# Mutations in an Antibody Fv Against an EthD Domain-Containing Protein

The target was an EthD domain-containing protein from *Nocardioides*; the sequence shown may be one domain of it.

Target sequence: MFRLTVQYDVPSDPATFDTQYFSQHVPLCASIPGLQATTFSKPRVVGPGTAPYLVAELDFEDVDSFKAAMASPEMGAVAADADTLPAGRVMFTGQLSDG

Starting antibody, the first reference, with residues numbered sequentially along each chain: VH: EVQLVQSGPELKKPGASVKVSCKASGYTSTIGVINWVRQAPGQGLEWMGWILLYDGDPTYADDFKGRFVFSLDTSVSTAYLQISSLKAEDTAVYYCEREDRYPNWGQGTLVTVSS VL: DIQVTQSPSSLSASVGDRVTITCITSTDSGKNLNWYQQKPGKVPKLLISGASNLQPGVPSRFSGSGSGTDFTLTISSLQPEDVATYYCLQYKETPRTFGQGTKVEIK

Folding the sequences together gives this model.
């Protein structure tokens, strides 16, 4: 599995963010080519430090499936919609392994 | 809106090299690719491959493995297509294209290879 | 590789006619098919993405339909400015593949 992780900063208005994110943004993700799984969490910090407000994990079979998705108009639409969300974000990718 | 501006036309002899540039302006994200598309005179469109914006990793269609090299220079928001050992059959218009937020084509770069 | 067969290769029609162009892919391509218009001497322009999603600024006489292996571009009432070559592109798999093109002319 190859994973795209998206971490959102704490929004100034979490209710507005949640409504837009789950009613508008998340449905667009269903069209991404090759997307195997999408999971969401609202993490809490363990110990000192801060946690993101929301973490999305998008899983693909392999890096080639992810690259095909990155080139798709569907991923472009998801990225454009994400730019309208009222929170900053950071994104990163990785190959999943057993450890 | 992302605009793609390509370098001007090139006239080359067989065996020479050429480097076509494709500069992005306006909105730019790290999600997406730059596609390269060839159109020989009087012919249809041919997908050559792409380069990923987030890590610069190129993918080539089989007919374009070897003499064709894609690259990025993120410091100037520019993608490059380099063709080495030019042949007469390389005569074509070369387009760059991006499908992230606003699908857009460069204006095309005519490369003419003649003896 | 997914092969894309576009038909017809050319057509002539009168202003106001309904024009239909088809693309058939060799393997199930879902809805991962784009349509492009290339007017003489111009760069290609995306008309329809994802088989049926009309791009902003494209006249409503253009529509796309289909999924799987059979896809159709329709011009409901051909206009003089629609003289162009039309291409489909599958993006289900790498390498991406264009259809051979359909040249549309006015009688």
């Amino acid at each position: 599995m190859f994973r795209l992780t998206v971490q959102y900063d704490v929004p100034s208005d979490p209710a507005t963010f949640d409504t837009q994110y789950f009613s508008q943004h998340v449905p667009l993700c269903a069209s991404i080519p090759g997307l195997q799984a999408t999971t969401f969490s609202k993490p809490r910090v363990v110990g000192p430090g801060t946690a993101p407000y929301l973490v999305a994990e998008l899983d693909f079979e392999d890096v080639d499936s992810f690259k095909a998705a990155m080139a798709s108009p569907e991923m472009g639409a998801v990225a454009a919609d994400a730019d309208t969300l009222p929170a900053g974000r950071v994104m990163f990718t990785g190959q999943l392994s057993d450890g | 809106e992302v605009q793609l501006v390509q370098s001007g036309p090139e006239l080359k002899k067989p065996g020479a090299s050429v480097k076509v540039s494709c500069k992005a302006s306006g909105y730019t994200s790290t999600i997406g690719v730059i596609n390269w598309v060839r159109q020989a005179p009087g012919q249809g469109l041919e997908w050559m491959g792409w380069i990923l914006l987030y890590d610069g990793d190129p993918t080539y269609a089989d007919d374009f493995k070897g003499r064709f090299v894609f690259s990025l220079d993120t410091s100037v928001s520019t993608a490059y297509l380099q063709i080495s050992s030019l042949k007469a059959e390389d005569t074509a218009v070369y387009y760059c294209e991006r499908e992230d937020r606003y699908p857009n084509w460069g204006q095309g770069t005519l490369v003419t290879v003649s003896s | 590789d997914i092969q894309v067969t576009q038909s017809p290769s050319s057509l002539s029609a009168s202003v106001g006619d309904r024009v239909t162009i088809t693309c058939i892919t060799s393997t199930d391509s879902g809805k991962n098919l784009n349509w492009y218009q290339q007017k003489p001497g111009k760069v290609p322009k995306l008309l329809i993405s994802g088989a049926s999603n009309l791009q902003p600024g494209v006249p409503s006489r253009f529509s796309g339909s289909g999924s799987g292996t059979d896809f159709t571009l329709t011009i409901s009432s051909l206009q003089p400015e629609d003289v162009a070559t039309y291409y489909c592109l599958q993006y289900k798999e790498t390498p991406r593949t264009f259809g051979q093109g359909t040249k549309v002319e006015i009688k």

All structures and binding effects described here were computed, and none was measured.

## 1. Heavy-chain Arg101 and light-chain Gly50

As long as aspartate in place of heavy-chain Arg101 and serine in place of light-chain Gly50 were included, the binder was predicted to underperform the reference. In the reference, heavy-chain Arg101 lay in CDR-H3 against target Ala80, while light-chain Gly50, in CDR-L2, came only marginally near target Glu74. Neither new side chain could be placed reliably in the model. The shorter aspartate may have given up the arginine's contact, but the two mutations were made together and their effects cannot be separated. The reference was kept.

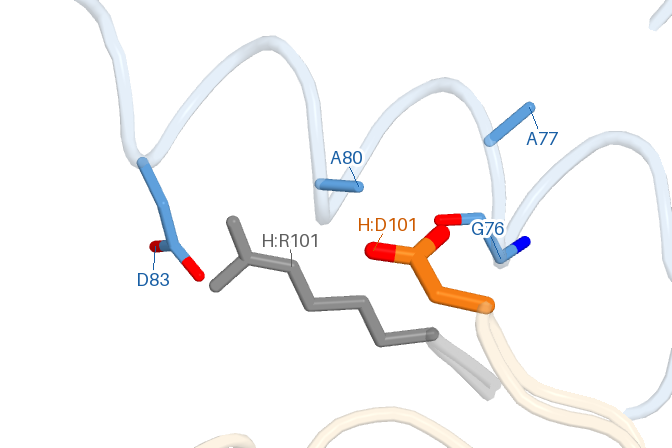
Heavy-chain aspartate (orange) in place of Arg101 (gray), with target Gly76, Ala77, Ala80 and Asp83 in blue. In every panel, a dashed line is a polar contact in that particular model; a bond that most other predictions lack is treated as absent in the text.

## 2. Heavy-chain Tyr54 and Asp57

The mutations to arginine in place of heavy-chain Tyr54 and tyrosine in place of heavy-chain Asp57 were predicted to compromise affinity for the target severely. Both positions sit in CDR-H2. In the reference, Tyr54 packed against target Phe66, and Asp57 formed a salt bridge with target Lys67. The mutant's contacts could not be modelled dependably. A likely contributor was the loss of Asp57's negative charge, since tyrosine cannot form that salt bridge, although the arginine may have done harm as well. The reference was unchanged.

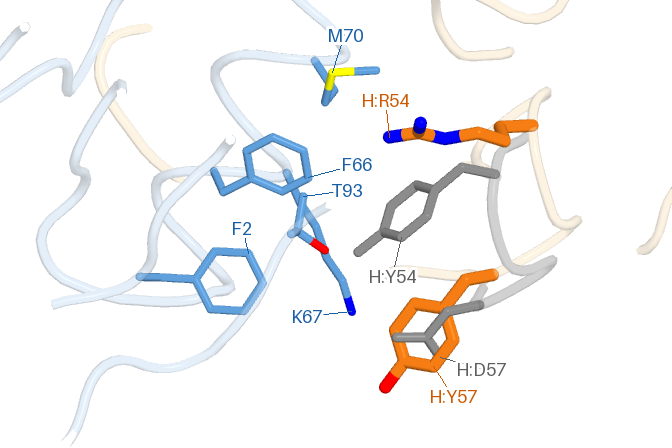
Heavy-chain arginine in place of Tyr54 and tyrosine in place of Asp57, with target Phe2, Phe66, Lys67, Met70 and Thr93.

## 3. Heavy-chain Leu52

With tyrosine in place of heavy-chain Leu52, predicted affinity decreased relative to the reference. Leu52, in CDR-H2, had rested on target Lys67 and Met70, making a compact hydrophobic contact. The model gave no dependable position for the tyrosine. Its larger aromatic ring may have been harder to accommodate in the space leucine had filled. The mutation was not carried forward.

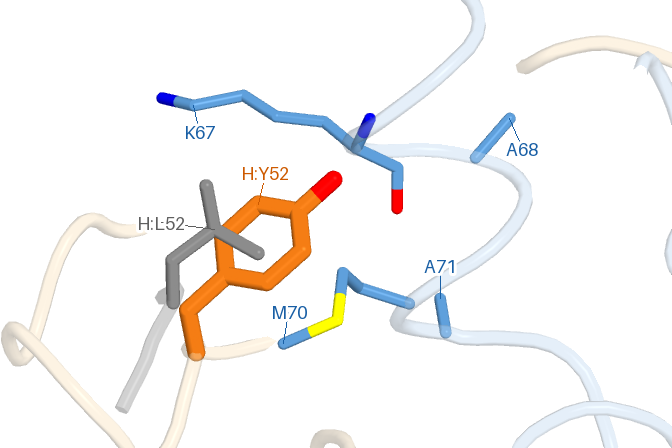
Heavy-chain tyrosine in place of Leu52, with target Lys67, Ala68, Met70 and Ala71.

## 4. Heavy-chain Leu52 and Asp100

Methionine in place of heavy-chain Leu52 and leucine in place of heavy-chain Asp100, set against the reference: predicted better. Met52 kept the contacts that Leu52 had made with target Lys67 and Met70, as might be expected of another hydrophobic side chain of similar size. In CDR-H3, Asp100 had only grazed target Gly76, and Leu100 made no lasting contact of its own. Elsewhere, light-chain Asn32 now packed against target Pro33. These contacts do not show which mutation was responsible. Both were carried forward in the new reference.

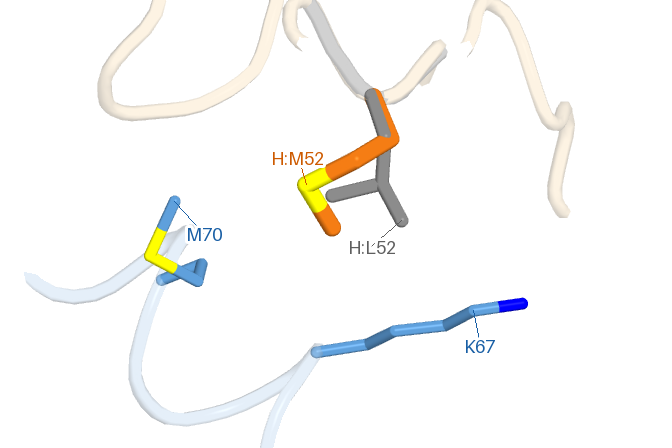
Heavy-chain methionine in place of Leu52, with target Lys67 and Met70.

## 5. Light-chain Ser49 and Tyr91

As long as tyrosine in place of light-chain Ser49 and asparagine in place of light-chain Tyr91 were included, the binder was predicted to fall far short of the reference. Ser49, a framework residue, had touched target Pro73. Tyr91, in CDR-L3, had packed against target Ser72, Pro73 and Glu74 and hydrogen-bonded to Glu74. Neither replacement had a trustworthy modelled position. Asparagine lacks an aromatic ring, so it probably could not replace tyrosine's broad packing, but the change at Ser49 may also have contributed. The reference stayed in place.

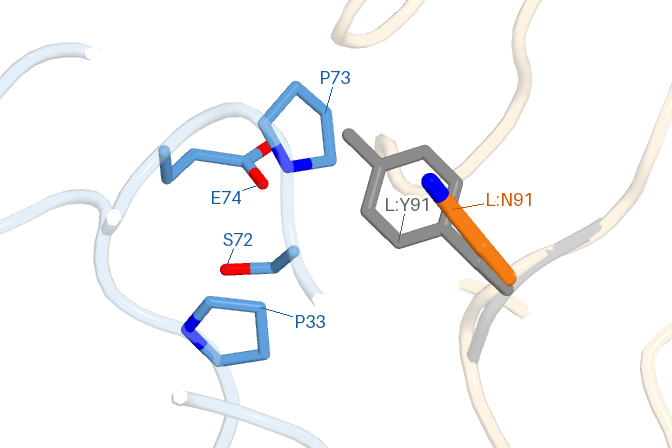
Light-chain asparagine in place of Tyr91, with the mutant laid onto the earlier design's pose and target Pro33, Ser72, Pro73 and Glu74 shown.

## 6. Heavy-chain Tyr54 and light-chain Tyr91

The mutations to asparagine in place of heavy-chain Tyr54 and glutamate in place of light-chain Tyr91 were predicted to compromise affinity for the target by a large margin. Tyr54 had packed on target Phe66 and Met70, and Tyr91 had packed on Ser72, Pro73 and Glu74 while hydrogen-bonding to Glu74. The mutant's contacts were not modelled reliably. One plausible cause was charge: a glutamate at position 91 would bring a negative group toward the target's own Glu74. The loss of Tyr54 could have mattered too. Neither mutation was retained.

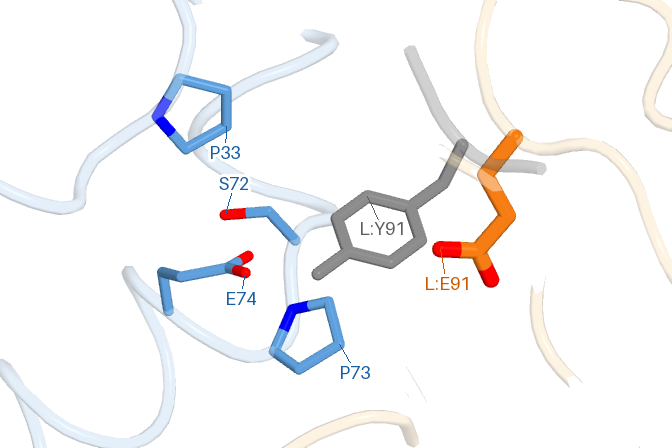
Light-chain glutamate in place of Tyr91, with target Pro33, Ser72, Pro73 and Glu74.

## 7. Heavy-chain Thr30 and light-chain Asn32

With alanine in place of heavy-chain Thr30 and glutamate in place of light-chain Asn32, predicted affinity increased relative to the reference. The listed contacts hardly changed. In CDR-H1, Ala30 brushed target Met70 just as Thr30 had, and in CDR-L1, Glu32 packed on target Pro33 just as Asn32 had. The contacts therefore do not explain the gain or assign it to either mutation. Both were carried forward, giving a new reference.

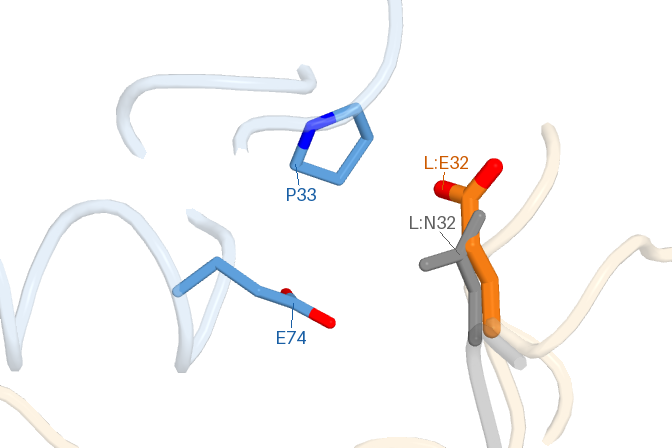
Light-chain glutamate in place of Asn32, with target Pro33 and Glu74.

## 8. Heavy-chain Met52

Phenylalanine in place of heavy-chain Met52, set against the reference: predicted far worse. Phe52 still packed on target Lys67 and Met70, as Met52 had. The recorded loss was elsewhere, where heavy-chain Leu100 no longer packed on target Gly76. A rigid aromatic ring may have suited this site less well than methionine's flexible chain, but the direct contacts alone do not account for so large a drop. Met52 remained in the reference.

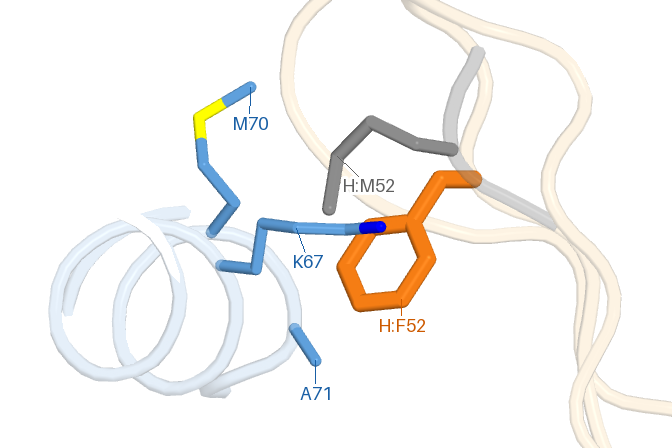
Heavy-chain phenylalanine in place of Met52, with target Lys67, Met70 and Ala71.

## 9. Heavy-chain Asp55

As long as serine in place of heavy-chain Asp55 was included, the binder was predicted to underperform the reference. Asp55, in CDR-H2, had formed a salt bridge with target Lys67. Ser55 made no lasting contact with the target, and the neighboring salt bridge from heavy-chain Asp57 to Lys67 was lost as well. Serine carries no charge, so weaker electrostatic pairing with the lysine was the probable reason. Asp55 was kept.

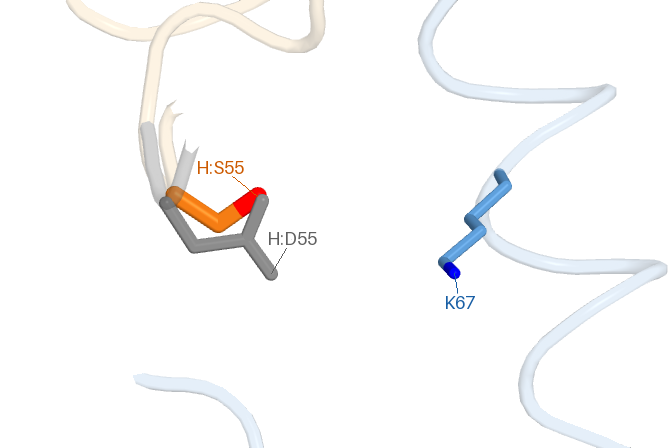
Heavy-chain serine in place of Asp55, with target Lys67.

## 10. Heavy-chain Tyr27 and light-chain Tyr91

The mutations to arginine in place of heavy-chain Tyr27 and phenylalanine in place of light-chain Tyr91 were predicted to compromise affinity for the target. In CDR-H1, Tyr27 had hydrogen-bonded to target Asp83. Arg27 formed a salt bridge with Asp83, packed on it and hydrogen-bonded to its backbone. Phe91, however, kept only the packing on target Pro73, losing contact with Ser72 and Glu74.

Heavy-chain Tyr54 gained packing and a hydrogen bond with target Thr93. In exchange, heavy-chain Met52 lost Met70, heavy-chain Leu100 lost Gly76 and light-chain Glu32 lost Pro33. Phenylalanine has no hydroxyl group with which to restore the hydrogen bond to Glu74, which may have contributed, but the paired mutations leave the cause open. The reference was unchanged.

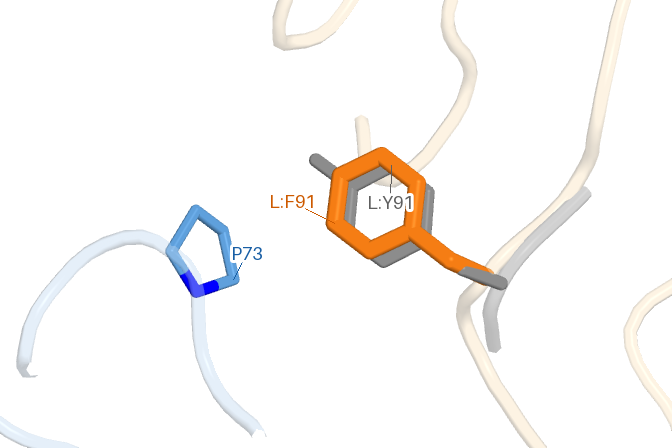
Light-chain phenylalanine in place of Tyr91, with the old binder laid onto the new pose and target Pro73 shown.

## 11. Heavy-chain Ile31

With alanine in place of heavy-chain Ile31, predicted affinity decreased greatly relative to the reference. Ile31, in CDR-H1, had packed on target Met70, Ala79 and Met91. Ala31 kept only the contact with Met70. The smaller side chain probably left too little hydrophobic surface to cover the other two residues. Ile31 was retained.

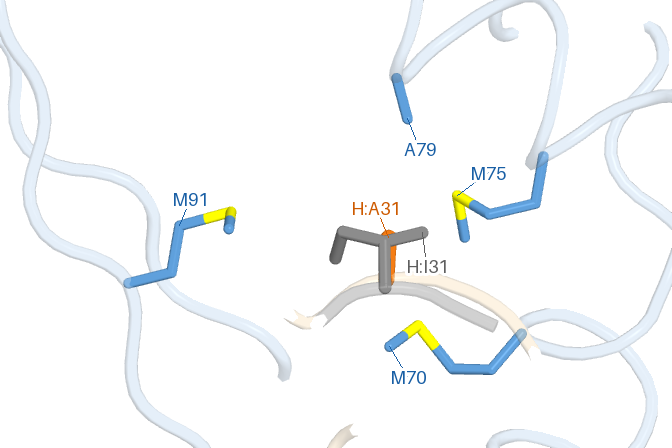
Heavy-chain alanine in place of Ile31, with target Met70, Met75, Ala79 and Met91.

## 12. Heavy-chain Glu99

Tyrosine in place of heavy-chain Glu99, set against the reference: predicted better. Glu99, in CDR-H3, had made only slight contact with target Pro73 and Gly76, whereas Tyr99 packed firmly on both. Heavy-chain Leu100 lost its contact with Gly76 in the process. The larger aromatic side chain likely offered more surface to this uncharged patch than glutamate had. The mutation was carried forward in a new reference.

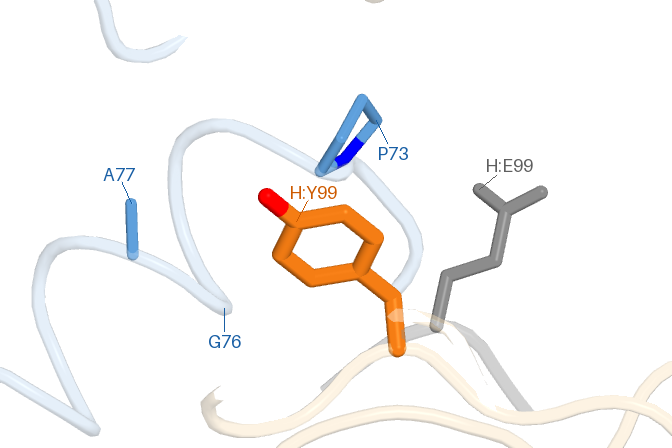
Heavy-chain tyrosine in place of Glu99, with target Pro73, Gly76 and Ala77.

## 13. Heavy-chain Ile31 and light-chain Tyr91

As long as glutamate in place of heavy-chain Ile31 and histidine in place of light-chain Tyr91 were included, the binder was predicted to fall far below the reference. Glu31 still packed on target Met70 and Ala79 but lost Met91. His91 only skimmed target Pro73, giving up its contacts with Ser72 and Glu74. Light-chain Glu32 also came close to the like-charged target Glu74, and heavy-chain Tyr99 lost Gly76. A charged group at position 31 was probably unfavorable among hydrophobic target residues, though the histidine may have shared in the loss. Neither mutation was kept.

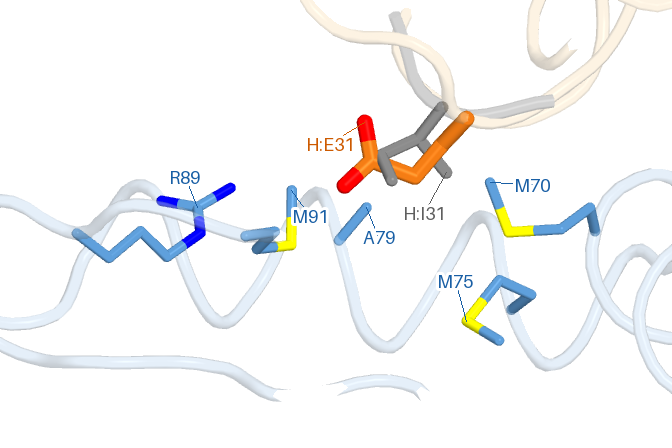
Heavy-chain glutamate in place of Ile31, with target Met70, Met75, Ala79, Arg89 and Met91.

## 14. Light-chain Gly50

The mutation to asparagine in place of light-chain Gly50 was predicted to compromise affinity for the target severely. Gly50 had made only fleeting contact with target Glu74, while Asn50 formed a hydrogen bond with it. The added bond did not bring a predicted benefit, and the contacts do not explain the large loss. Gly50 stayed in the reference.

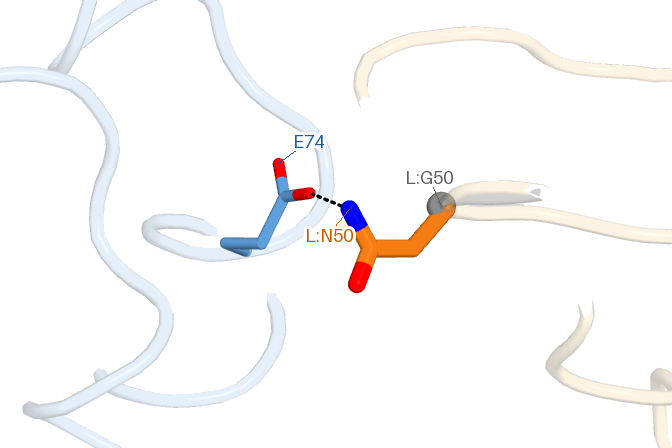
Light-chain asparagine in place of Gly50, with target Glu74.

## 15. Light-chain Tyr91

With glutamate in place of light-chain Tyr91, predicted affinity decreased greatly relative to the reference. Tyr91 had packed on target Ser72, Pro73 and Glu74 and hydrogen-bonded to Glu74. Glu91 retained only a faint contact with Pro73, and light-chain Glu32 lost its packing on Pro33. Here the mutation was tested alone, so the drop belonged to it. Repulsion between Glu91 and target Glu74, both negatively charged, was a plausible cause. Tyr91 was retained.

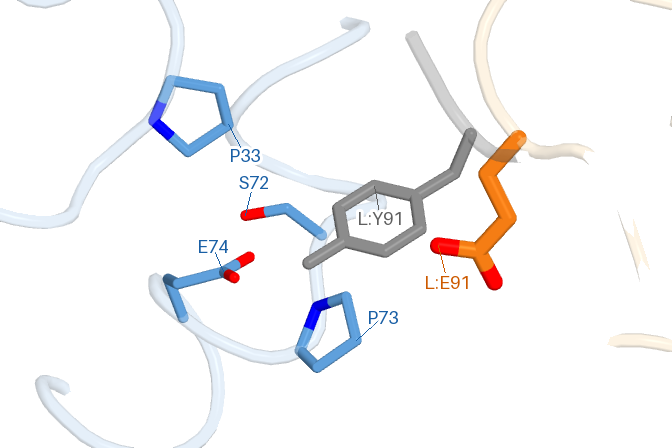
Light-chain glutamate in place of Tyr91, with target Pro33, Ser72, Pro73 and Glu74.

## 16. Heavy-chain Ile31

Tyrosine in place of heavy-chain Ile31, set against the reference: predicted far worse. Tyr31 packed on target Met70 and Met91 but lost the contact with Ala79 that Ile31 had made. Heavy-chain Tyr54 also lost its packing on Met70. The bulkier, more polar tyrosine may have fitted this hydrophobic site poorly. The reference kept Ile31.

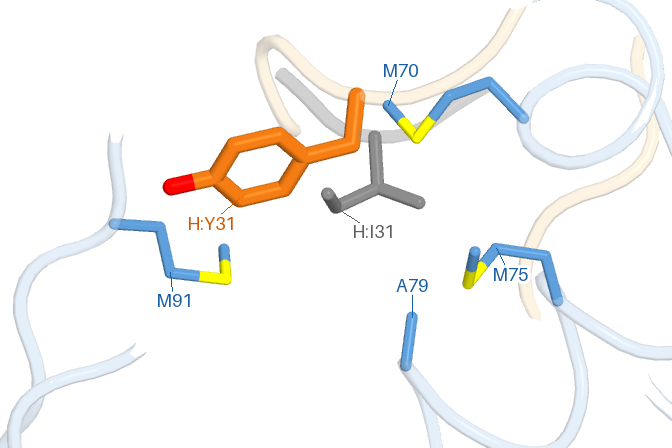
Heavy-chain tyrosine in place of Ile31, with target Met70, Met75, Ala79 and Met91.

## 17. Heavy-chain Ile34

As long as valine in place of heavy-chain Ile34 was included, the binder was predicted to outbind the reference. Neither Ile34 nor Val34, both in CDR-H1, made lasting contact with the target. Elsewhere, heavy-chain Tyr54 gained packing on target Lys67, while heavy-chain Arg101 lost Ala80. The slightly smaller side chain may have acted indirectly, but the contacts do not establish how. The mutation was carried forward.

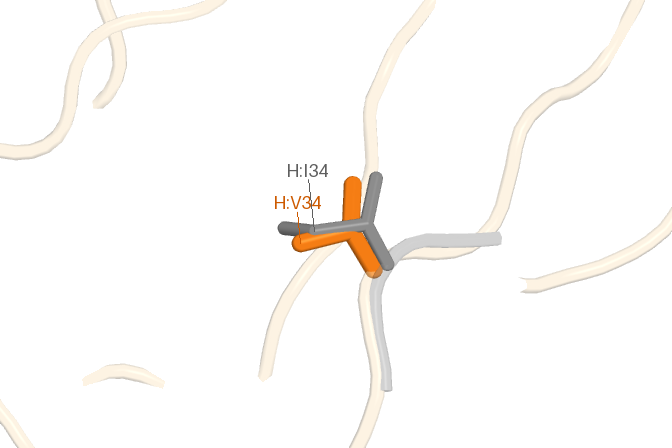
Heavy-chain valine in place of Ile34, with no target residue close enough to be drawn.

## The best design

The mutant with Val34 was the overall best, and it was predicted to bind far better than the starting antibody. It combined heavy-chain Ala30, Val34, Met52, Tyr99 and Leu100 with light-chain Glu32.

Final antibody sequence: VH: EVQLVQSGPELKKPGASVKVSCKASGYTSAIGVVNWVRQAPGQGLEWMGWIMLYDGDPTYADDFKGRFVFSLDTSVSTAYLQISSLKAEDTAVYYCERYLRYPNWGQGTLVTVSS VL: DIQVTQSPSSLSASVGDRVTITCITSTDSGKELNWYQQKPGKVPKLLISGASNLQPGVPSRFSGSGSGTDFTLTISSLQPEDVATYYCLQYKETPRTFGQGTKVEIK

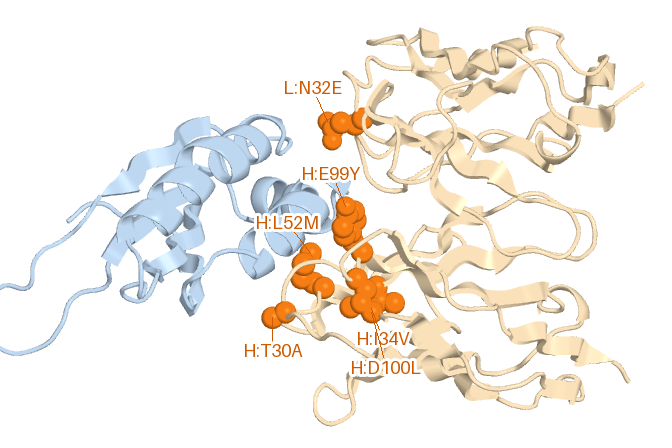
The whole final complex, with the target in pale blue, the binder in pale orange and the side chains that differ from the start as orange spheres.

## What this target favored in a binder

The predictions favored a hydrophobic center flanked by specific polar contacts. Heavy-chain position 31 favored isoleucine, which covered target Met70, Ala79 and Met91. Alanine and tyrosine were each predicted far worse there, and glutamate also fared badly, though alongside another mutation. Position 52 favored a flexible, nonaromatic hydrophobic side chain against Lys67 and Met70; tyrosine and phenylalanine both lowered predicted affinity.

Target Lys67 favored negative charge from the heavy chain. Removing Asp55 alone was unfavorable, and Asp57 appeared useful, though it was changed only together with Tyr54. Tyr54 itself packed on Phe66, Lys67 and Met70 in the best design, but its replacements were never tested alone. At position 99, tyrosine was favored over glutamate for packing on Pro73 and Gly76.

On the light chain, Tyr91 combined aromatic packing with a hydrogen bond to Glu74. Glutamate alone was strongly unfavorable there, and no other replacement appeared in a mutant that improved on its reference. Gly50 was best left alone: asparagine was predicted far worse despite a new hydrogen bond, and serine appeared only in a weaker double mutant. The benefits seen with Ala30, Leu100 and Glu32 remained uncertain, because each arrived with another mutation.

Overall, the predictions advised against charge or excess bulk at position 31, aromatic rings at position 52, loss of negative charge near Lys67, and added negative charge beside Glu74 at light-chain position 91.